Recognition of ribosomal protein uL22 by a designed nanobody

The target was large ribosomal subunit protein uL22 from Gammaproteobacteria.

Target sequence: MTQTVTAKLRNYRSSAQKIRELVCLLKGRSVEKALDNLVYCQRKGAIMLKKLLESSIANAENNLGLDIDELIVSKVVVDEGATLKRFRARAKGRGTRILKRTCHVMVELKNMEEE

Starting nanobody, numbered sequentially along the chain: QVQLVESGGGLVQAGGSLRLSCAVSGRTFSDLYMGWFRQAPGKEREFVAGIDWDGSSTYVADSAKGRFTISRDNAKNSVYLQMDSLKPEDTALYYCAAGDGDIVFFYGPPSQYAYWGQGTQVTVSS

Structure prediction before any mutation:
Amino acid sequence: MTQTVTAKLRNYRSSAQKIRELVCLLKGRSVEKALDNLVYCQRKGAIMLKKLLESSIANAENNLGLDIDELIVSKVVVDEGATLKRFRARAKGRGTRILKRTCHVMVELKNMEEE
Amino acid sequence: QVQLVESGGGLVQAGGSLRLSCAVSGRTFSDLYMGWFRQAPGKEREFVAGIDWDGSSTYVADSAKGRFTISRDNAKNSVYLQMDSLKPEDTALYYCAAGDGDIVFFYGPPSQYAYWGQGTQVTVSS
Repeated sequence: MTQTVTAKLRNYRSSAQKIRELVCLLKGRSVEKALDNLVYCQRKGAIMLKKLLESSIANAENNLGLDIDELIVSKVVVDEGATLKRFRARAKGRGTRILKRTCHVMVELKNMEEE
Repeated sequence: QVQLVESGGGLVQAGGSLRLSCAVSGRTFSDLYMGWFRQAPGKEREFVAGIDWDGSSTYVADSAKGRFTISRDNAKNSVYLQMDSLKPEDTALYYCAAGDGDIVFFYGPPSQYAYWGQGTQVTVSS
């Protein structure tokens, strides 16, 4: 019997594109391998993904009784969130508009039943 | 102070329908993810359905899948549980729950939810 566990994070301060670059470290992999990949990644988005994944694993084990050794990351979906506008003053009276992008991340874990 | 008030419970025959409502006050409703839980006599409280902050993601427990639908109306600060094809096994005290923050776990434990209503009784007769 296959069960899924889903977690969703909103309002992470990064562009969706930057986080999508990290999806290959997780999608389709065992949770153990995904965590290993994230530990050695130097990008700050990897820290967030590791925390999200760790919390999802704990939920699967402690609340649904799923076997951690059989958990696979079946989906990672990254959506664009709101874009925050900032104004930064510069020398000589000029200013620039700075865009601060956000994104939303969903992770789905699935157990693989072995025969 | 955050308050959750359930309504819509009652006695219904098997095969019937009920719509539970939960009105939320004391907090910006769009900051909350919501869930419905139920507890039958002698059993542990169990997850029934959950919905994220804007309603874009919903989840329903396997025992109620295809029969129950969760929804929310952020303009009315309310979350709803439409229960169709009710069975005697659905008899329980139904609780509305709310959590804050930027992470939600669907099928998450009761400890994920910081705010709880008093519950509304649903009784399904055969």

Every structure and binding outcome described here was computed, and none was measured.

1. The first mutant carried D52P in CDR2, replacing an aspartate that formed a salt bridge with target K8. With proline in place, the binder was predicted to fall far short of the template, the best design so far. It could not be placed reliably on the target. Lost charge pairing was a likely cause, though proline may also have strained the loop.

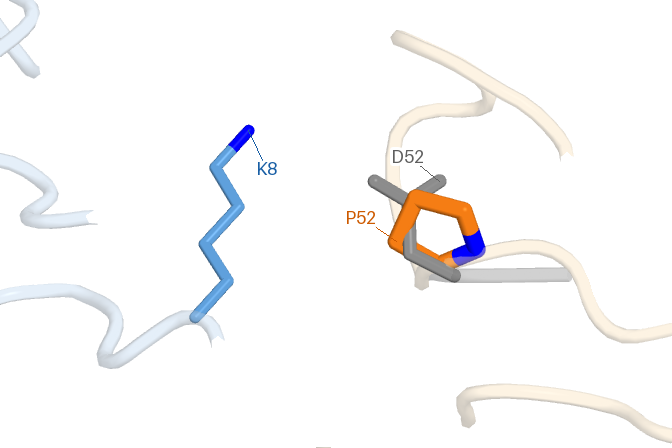
D52P beside target K8, with the old side chain in gray, the new one in orange and the target residue in blue. Throughout, dashed lines are the polar contacts of just the one model drawn; the discussion ignores those that don't recur across predictions.

2. V104I enlarged a CDR3 residue whose backbone hydrogen-bonded to that of target K8. All told, the mutant was predicted to bind more strongly, and it became the template. The backbone bond persisted, so the contacts did not explain the gain. Isoleucine does share valine's preference for an extended strand while offering more nonpolar surface.

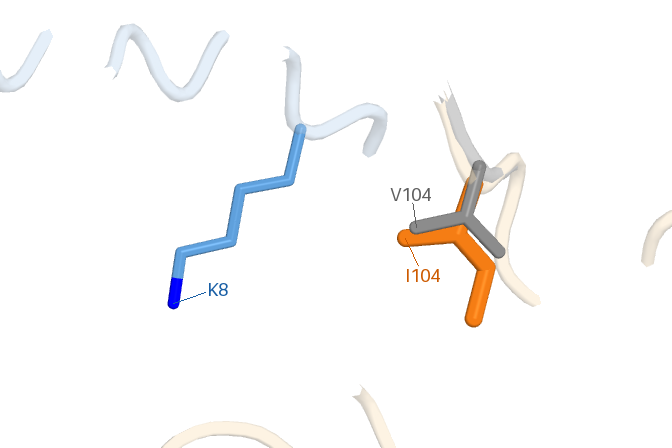
V104I beside target K8.

3. Y59R and Y107T came together. Binder Y59 had hydrogen-bonded to target T4 and T6 and rested against T6, while Y107 had grazed target N59 and L64. The prediction flagged a possible affinity gain, and both edits were kept. R59 retained the bond to target T4 and T107 formed one to target N59, although binder S30 and D31 lost their bonds to target R10. The small polar threonine may have suited the asparagine better, but neither edit was tested alone.

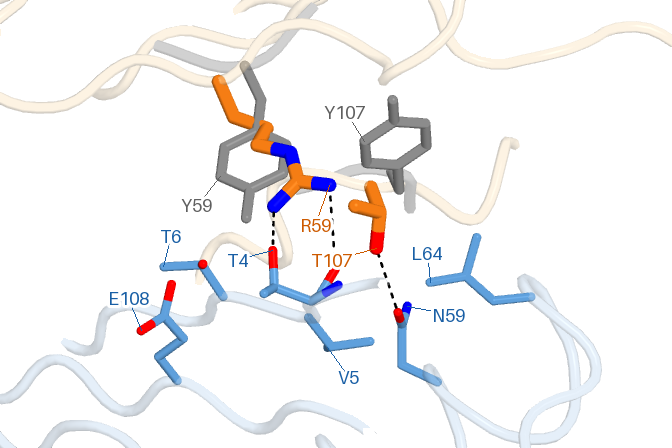
Y59R and Y107T with target T4, T6, N59 and L64.

4. D52F put an aromatic ring in place of the aspartate paired with target K8. With this edit, the modelled binder fell far below the template. No dependable binding arrangement emerged. Proline and phenylalanine differ greatly in shape, so their shared result suggested a need for the small, negatively charged partner to the lysine.

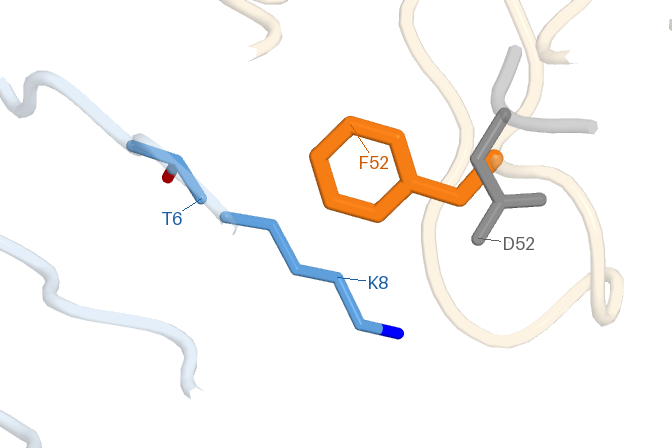
D52F with target T6 and K8.

5. I103T altered a CDR3 side chain that lay against target L9. Overall, the mutant was expected to bind far more weakly, and its position on the target was uncertain. Threonine keeps isoleucine's branching but is shorter and bears a hydroxyl, so it probably made a poor partner for the nonpolar leucine.

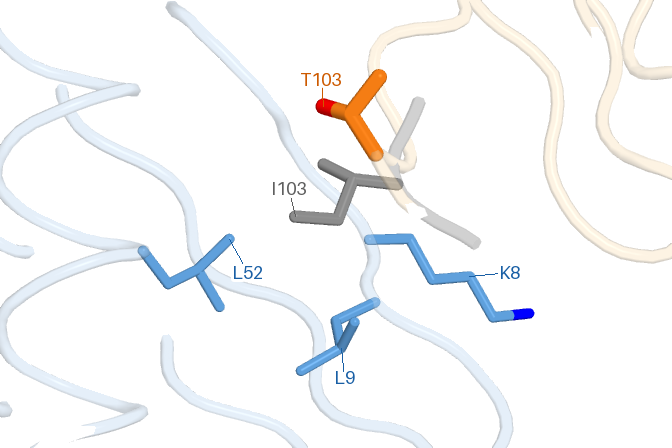
I103T overlaid on the template's pose, with target K8, L9 and L52.

6. W53D replaced the CDR2 tryptophan that rested on target K8 and R10. The calculation flagged a large possible loss of affinity and gave no convincing complex. An acid might seem to suit these basic residues, but lysine and arginine also have long aliphatic stems, which a broad ring presumably covered as aspartate could not.

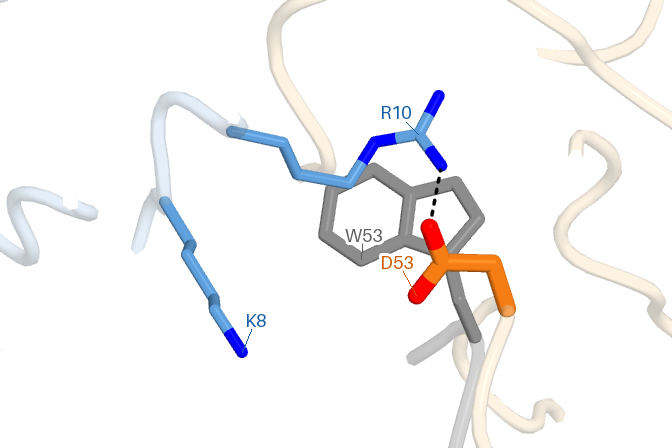
W53D with target K8 and R10.

7. S56T added a methyl group to the binder serine that hydrogen-bonded to target K8. With threonine there, the binder was predicted to roughly match the template, which stayed unchanged. The bond survived, and binder S30 regained a backbone hydrogen bond to target R10. Either hydroxyl side chain apparently served.

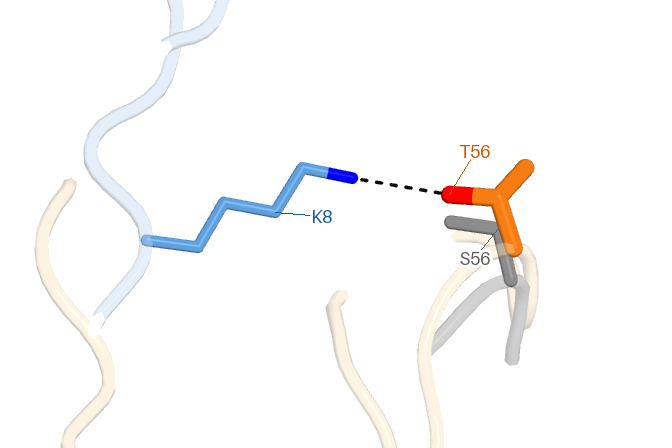
S56T beside target K8.

8. R59Y and F106Q were combined. Binder R59 had hydrogen-bonded to target T4, while F106 had lain against target T6 and paired with its backbone. Taken together, the edits gave much weaker predicted binding. Q106 kept those contacts and added a hydrogen bond to T6, but Y59 only brushed target T6 and K8, and binder W53 lost its packing against K8. The extra bond seemingly could not offset a looser CDR2, though the effects of the edits could not be separated.

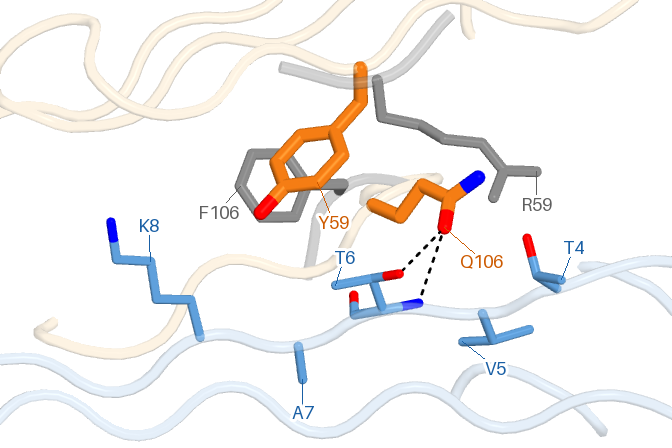
F106Q and R59Y along target residues T4 to K8.

9. This mutant carried W53S, D102Y, F106V and G108T. Binder W53 had covered target K8 and R10, and D102 had held R10 through a backbone bond, packing and a salt bridge. F106 had paired with target T6, and G108 had skimmed target N59 and N63. The prediction pointed to a steep affinity loss, with no trustworthy placement. Removing the tryptophan might have sufficed, given W53D, but any of the edits could have contributed.

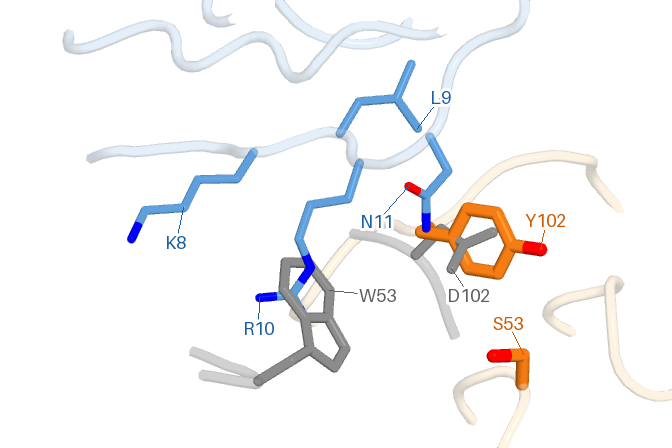
D102Y and W53S with target K8, L9, R10 and N11.

10. F105L changed the CDR3 residue seated against target A7 on a strand and S55, S56 and N59 on a helix. With leucine in place, the modelled binder appeared to outbind the template and succeeded it. L105 packed against only target S55 and N59, but neighbouring F106 gained a backbone hydrogen bond to that asparagine. The smaller hydrophobic side chain may have let the loop settle better against the helix.

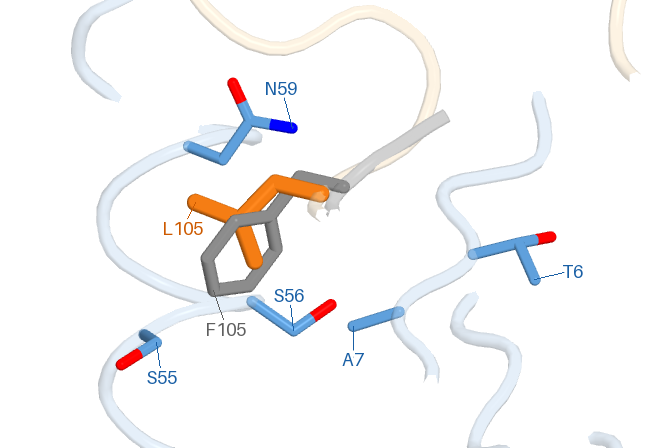
F105L with target A7, S55, S56 and N59.

11. G108D added an acidic side chain where binder glycine had lightly touched target N59. All told, computed binding was far weaker. D108 found no lasting partner, and binder T107 lost the packing it had by then made against target L64. The loop may have needed glycine's small size or flexibility, a reading also compatible with mutant 9.

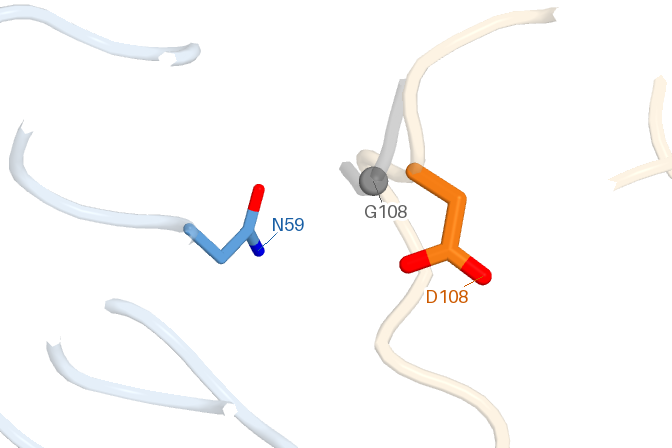
G108D beside target N59.

12. D31T, D52N, W53S and R59Y were made at once. Binder D31 and R59 had only grazed target R10 and T6, respectively, whereas D52 had formed the salt bridge to target K8 and W53 had lain over K8 and R10. A large possible drop in affinity was flagged, and no reliable complex was predicted. The edits at 52 and 53 were the likeliest causes, since single changes at both had been costly.

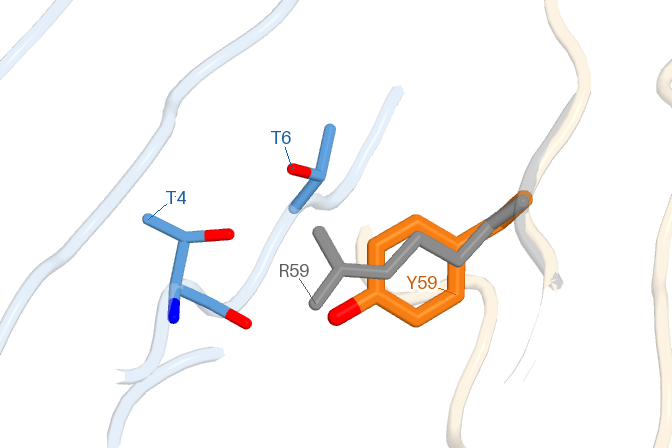
R59Y overlaid on the template's pose, with target T4 and T6.

13. D31E lengthened a CDR1 acid in marginal contact with target R10. With glutamate there, the binder was predicted to be about level with the template, and the edit was not kept. E31 still only brushed R10, so the added reach apparently offered little. Binder T107 lost its packing on target L64 here too, suggesting that this loss alone did not explain mutant 11.

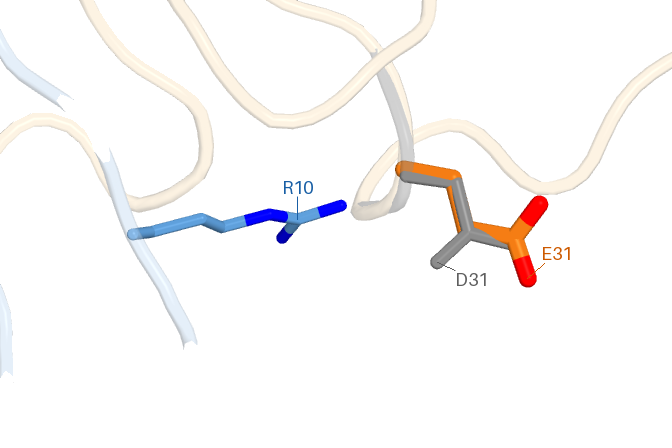
D31E beside target R10.

14. R59N accompanied D102Y. Binder R59 had skimmed target T6, while D102 had engaged target R10 through both backbone and side chain. On balance, the mutant was expected to bind much more weakly. Y102 kept only the backbone bond, and the new asparagine made no stable contact. The bond from binder F106 to target N59 and the packing of T107 on target L64 also disappeared. The missing salt bridge was a plausible cause, though D102Y was never isolated.

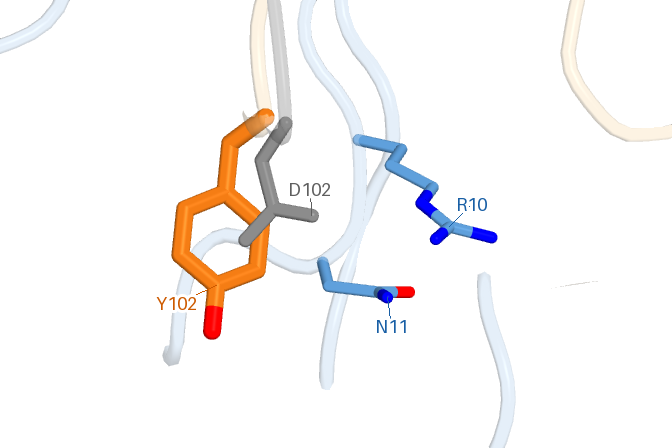
D102Y with target R10 and N11.

15. L105G removed the side chain resting on target S55 and N59. The model flagged a severe possible loss of affinity. Glycine made only glancing contact with target T6, A7 and N59, and binder T107 came away from target L64. Position 105 seemed to need moderate hydrophobic bulk, since leucine surpassed phenylalanine while glycine probably left a gap.

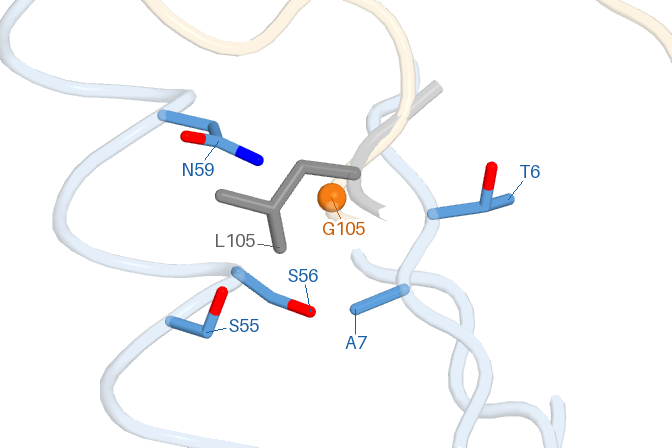
L105G with target T6, A7, S55, S56 and N59.

16. S56K, S57T, D102E and T107L were introduced together. Both binder serines had hydrogen-bonded to target K8, D102 had formed a salt bridge with target R10, and T107 had leaned on target L64. With these edits, the binder was predicted to outbind the template, and all were carried forward. K56 scarcely touched K8, T57 preserved its hydrogen bond, and L107 packed against L64. E102 kept its backbone pairing with R10 but moved its salt bridge to target K51, while binder D31, D100 and G101 gained backbone hydrogen bonds to R10. By reaching the helix, the longer acid may have freed the arginine for these partners, although no single edit could be credited.

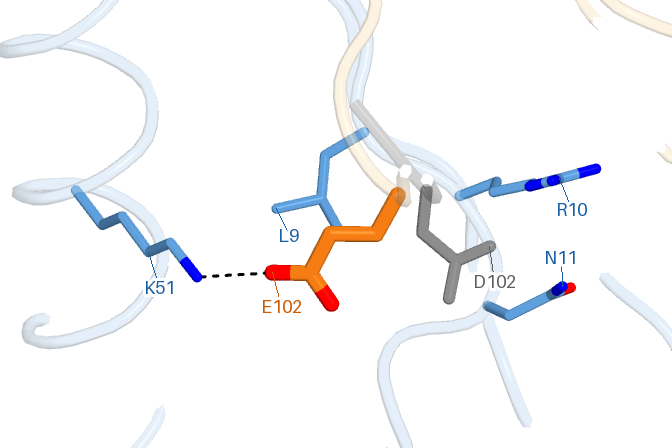
D102E with target L9, R10, N11 and K51.

17. D52W and G101L enlarged the binder's salt-bridge partner for target K8 and a glycine with a backbone bond to target R10. All told, predicted binding was far weaker, and the binder had no well-defined position. The result agreed with the earlier losses of D52, leaving the effect of G101L unknown.

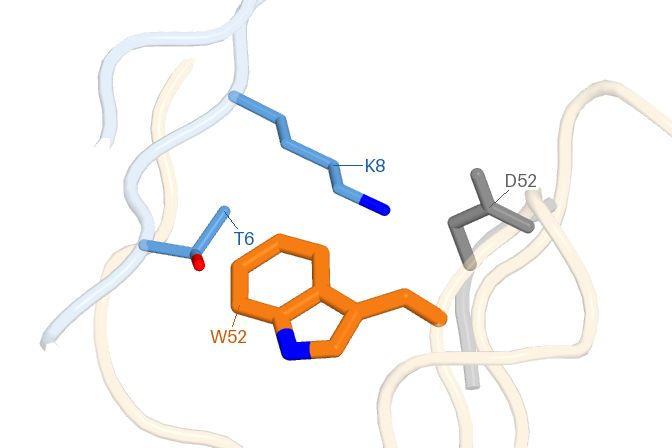
D52W with target T6 and K8.

18. This mutant combined S30Y, D100T, G101Y and P109T. Binder S30 had grazed target R10, D100 and G101 had made backbone bonds to it, and P109 had rested on target N63. The prediction flagged a large possible affinity loss and yielded no credible complex. The tyrosines may have crowded the arginine, or losing glycine and proline may have reshaped CDR3.

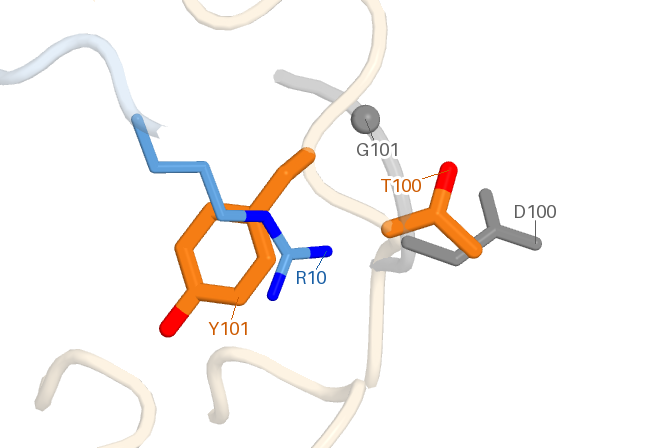
G101Y and D100T overlaid on the template's pose, with target R10.

The best design was mutant 16, which differed from the start by S56K, S57T, Y59R, D102E, V104I, F105L and Y107L. It was predicted to bind far better than the starting nanobody, and its interface was modelled with confidence.

Final sequence: QVQLVESGGGLVQAGGSLRLSCAVSGRTFSDLYMGWFRQAPGKEREFVAGIDWDGKTTRVADSAKGRFTISRDNAKNSVYLQMDSLKPEDTALYYCAAGDGEIILFLGPPSQYAYWGQGTQVTVSS

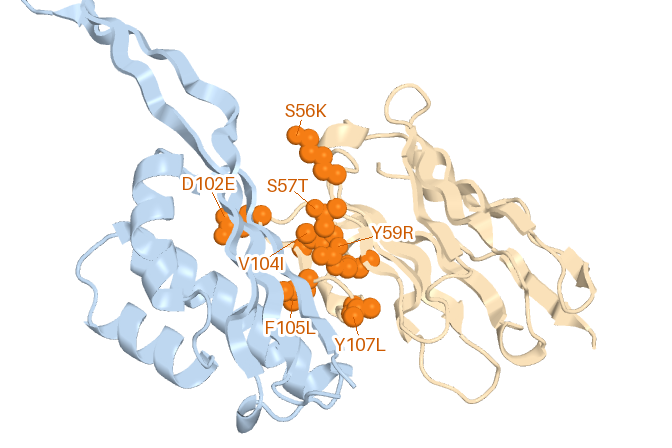
The final complex, with the target in pale blue, the binder in pale orange and side chains that differ from the start as orange spheres.

The predictions favored a CDR3 that paired its backbone at 102, 104 and 106 with target R10, K8 and T6, and carried hydrophobic side chains along the way. I103 lay against target L9, K51 and L52, isoleucine outdid valine at 104, and leucine fitted target S55 and N59 best among the residues tried at 105. In CDR2, they favored aspartate at 52 to pair with target K8 and tryptophan at 53 to cover K8 and R10.

Support for an acid at binder position 102, especially a glutamate reaching target K51, came only from combined edits, as did support for binder R59, F106 and L107. Binder positions 31 and 56 tolerated conservative changes. The predictions argued against removing the charge at 52 or the ring at 53, making 103 polar, stripping 105 of its side chain or placing aspartate at 108, and, less certainly, against adding bulk at G101.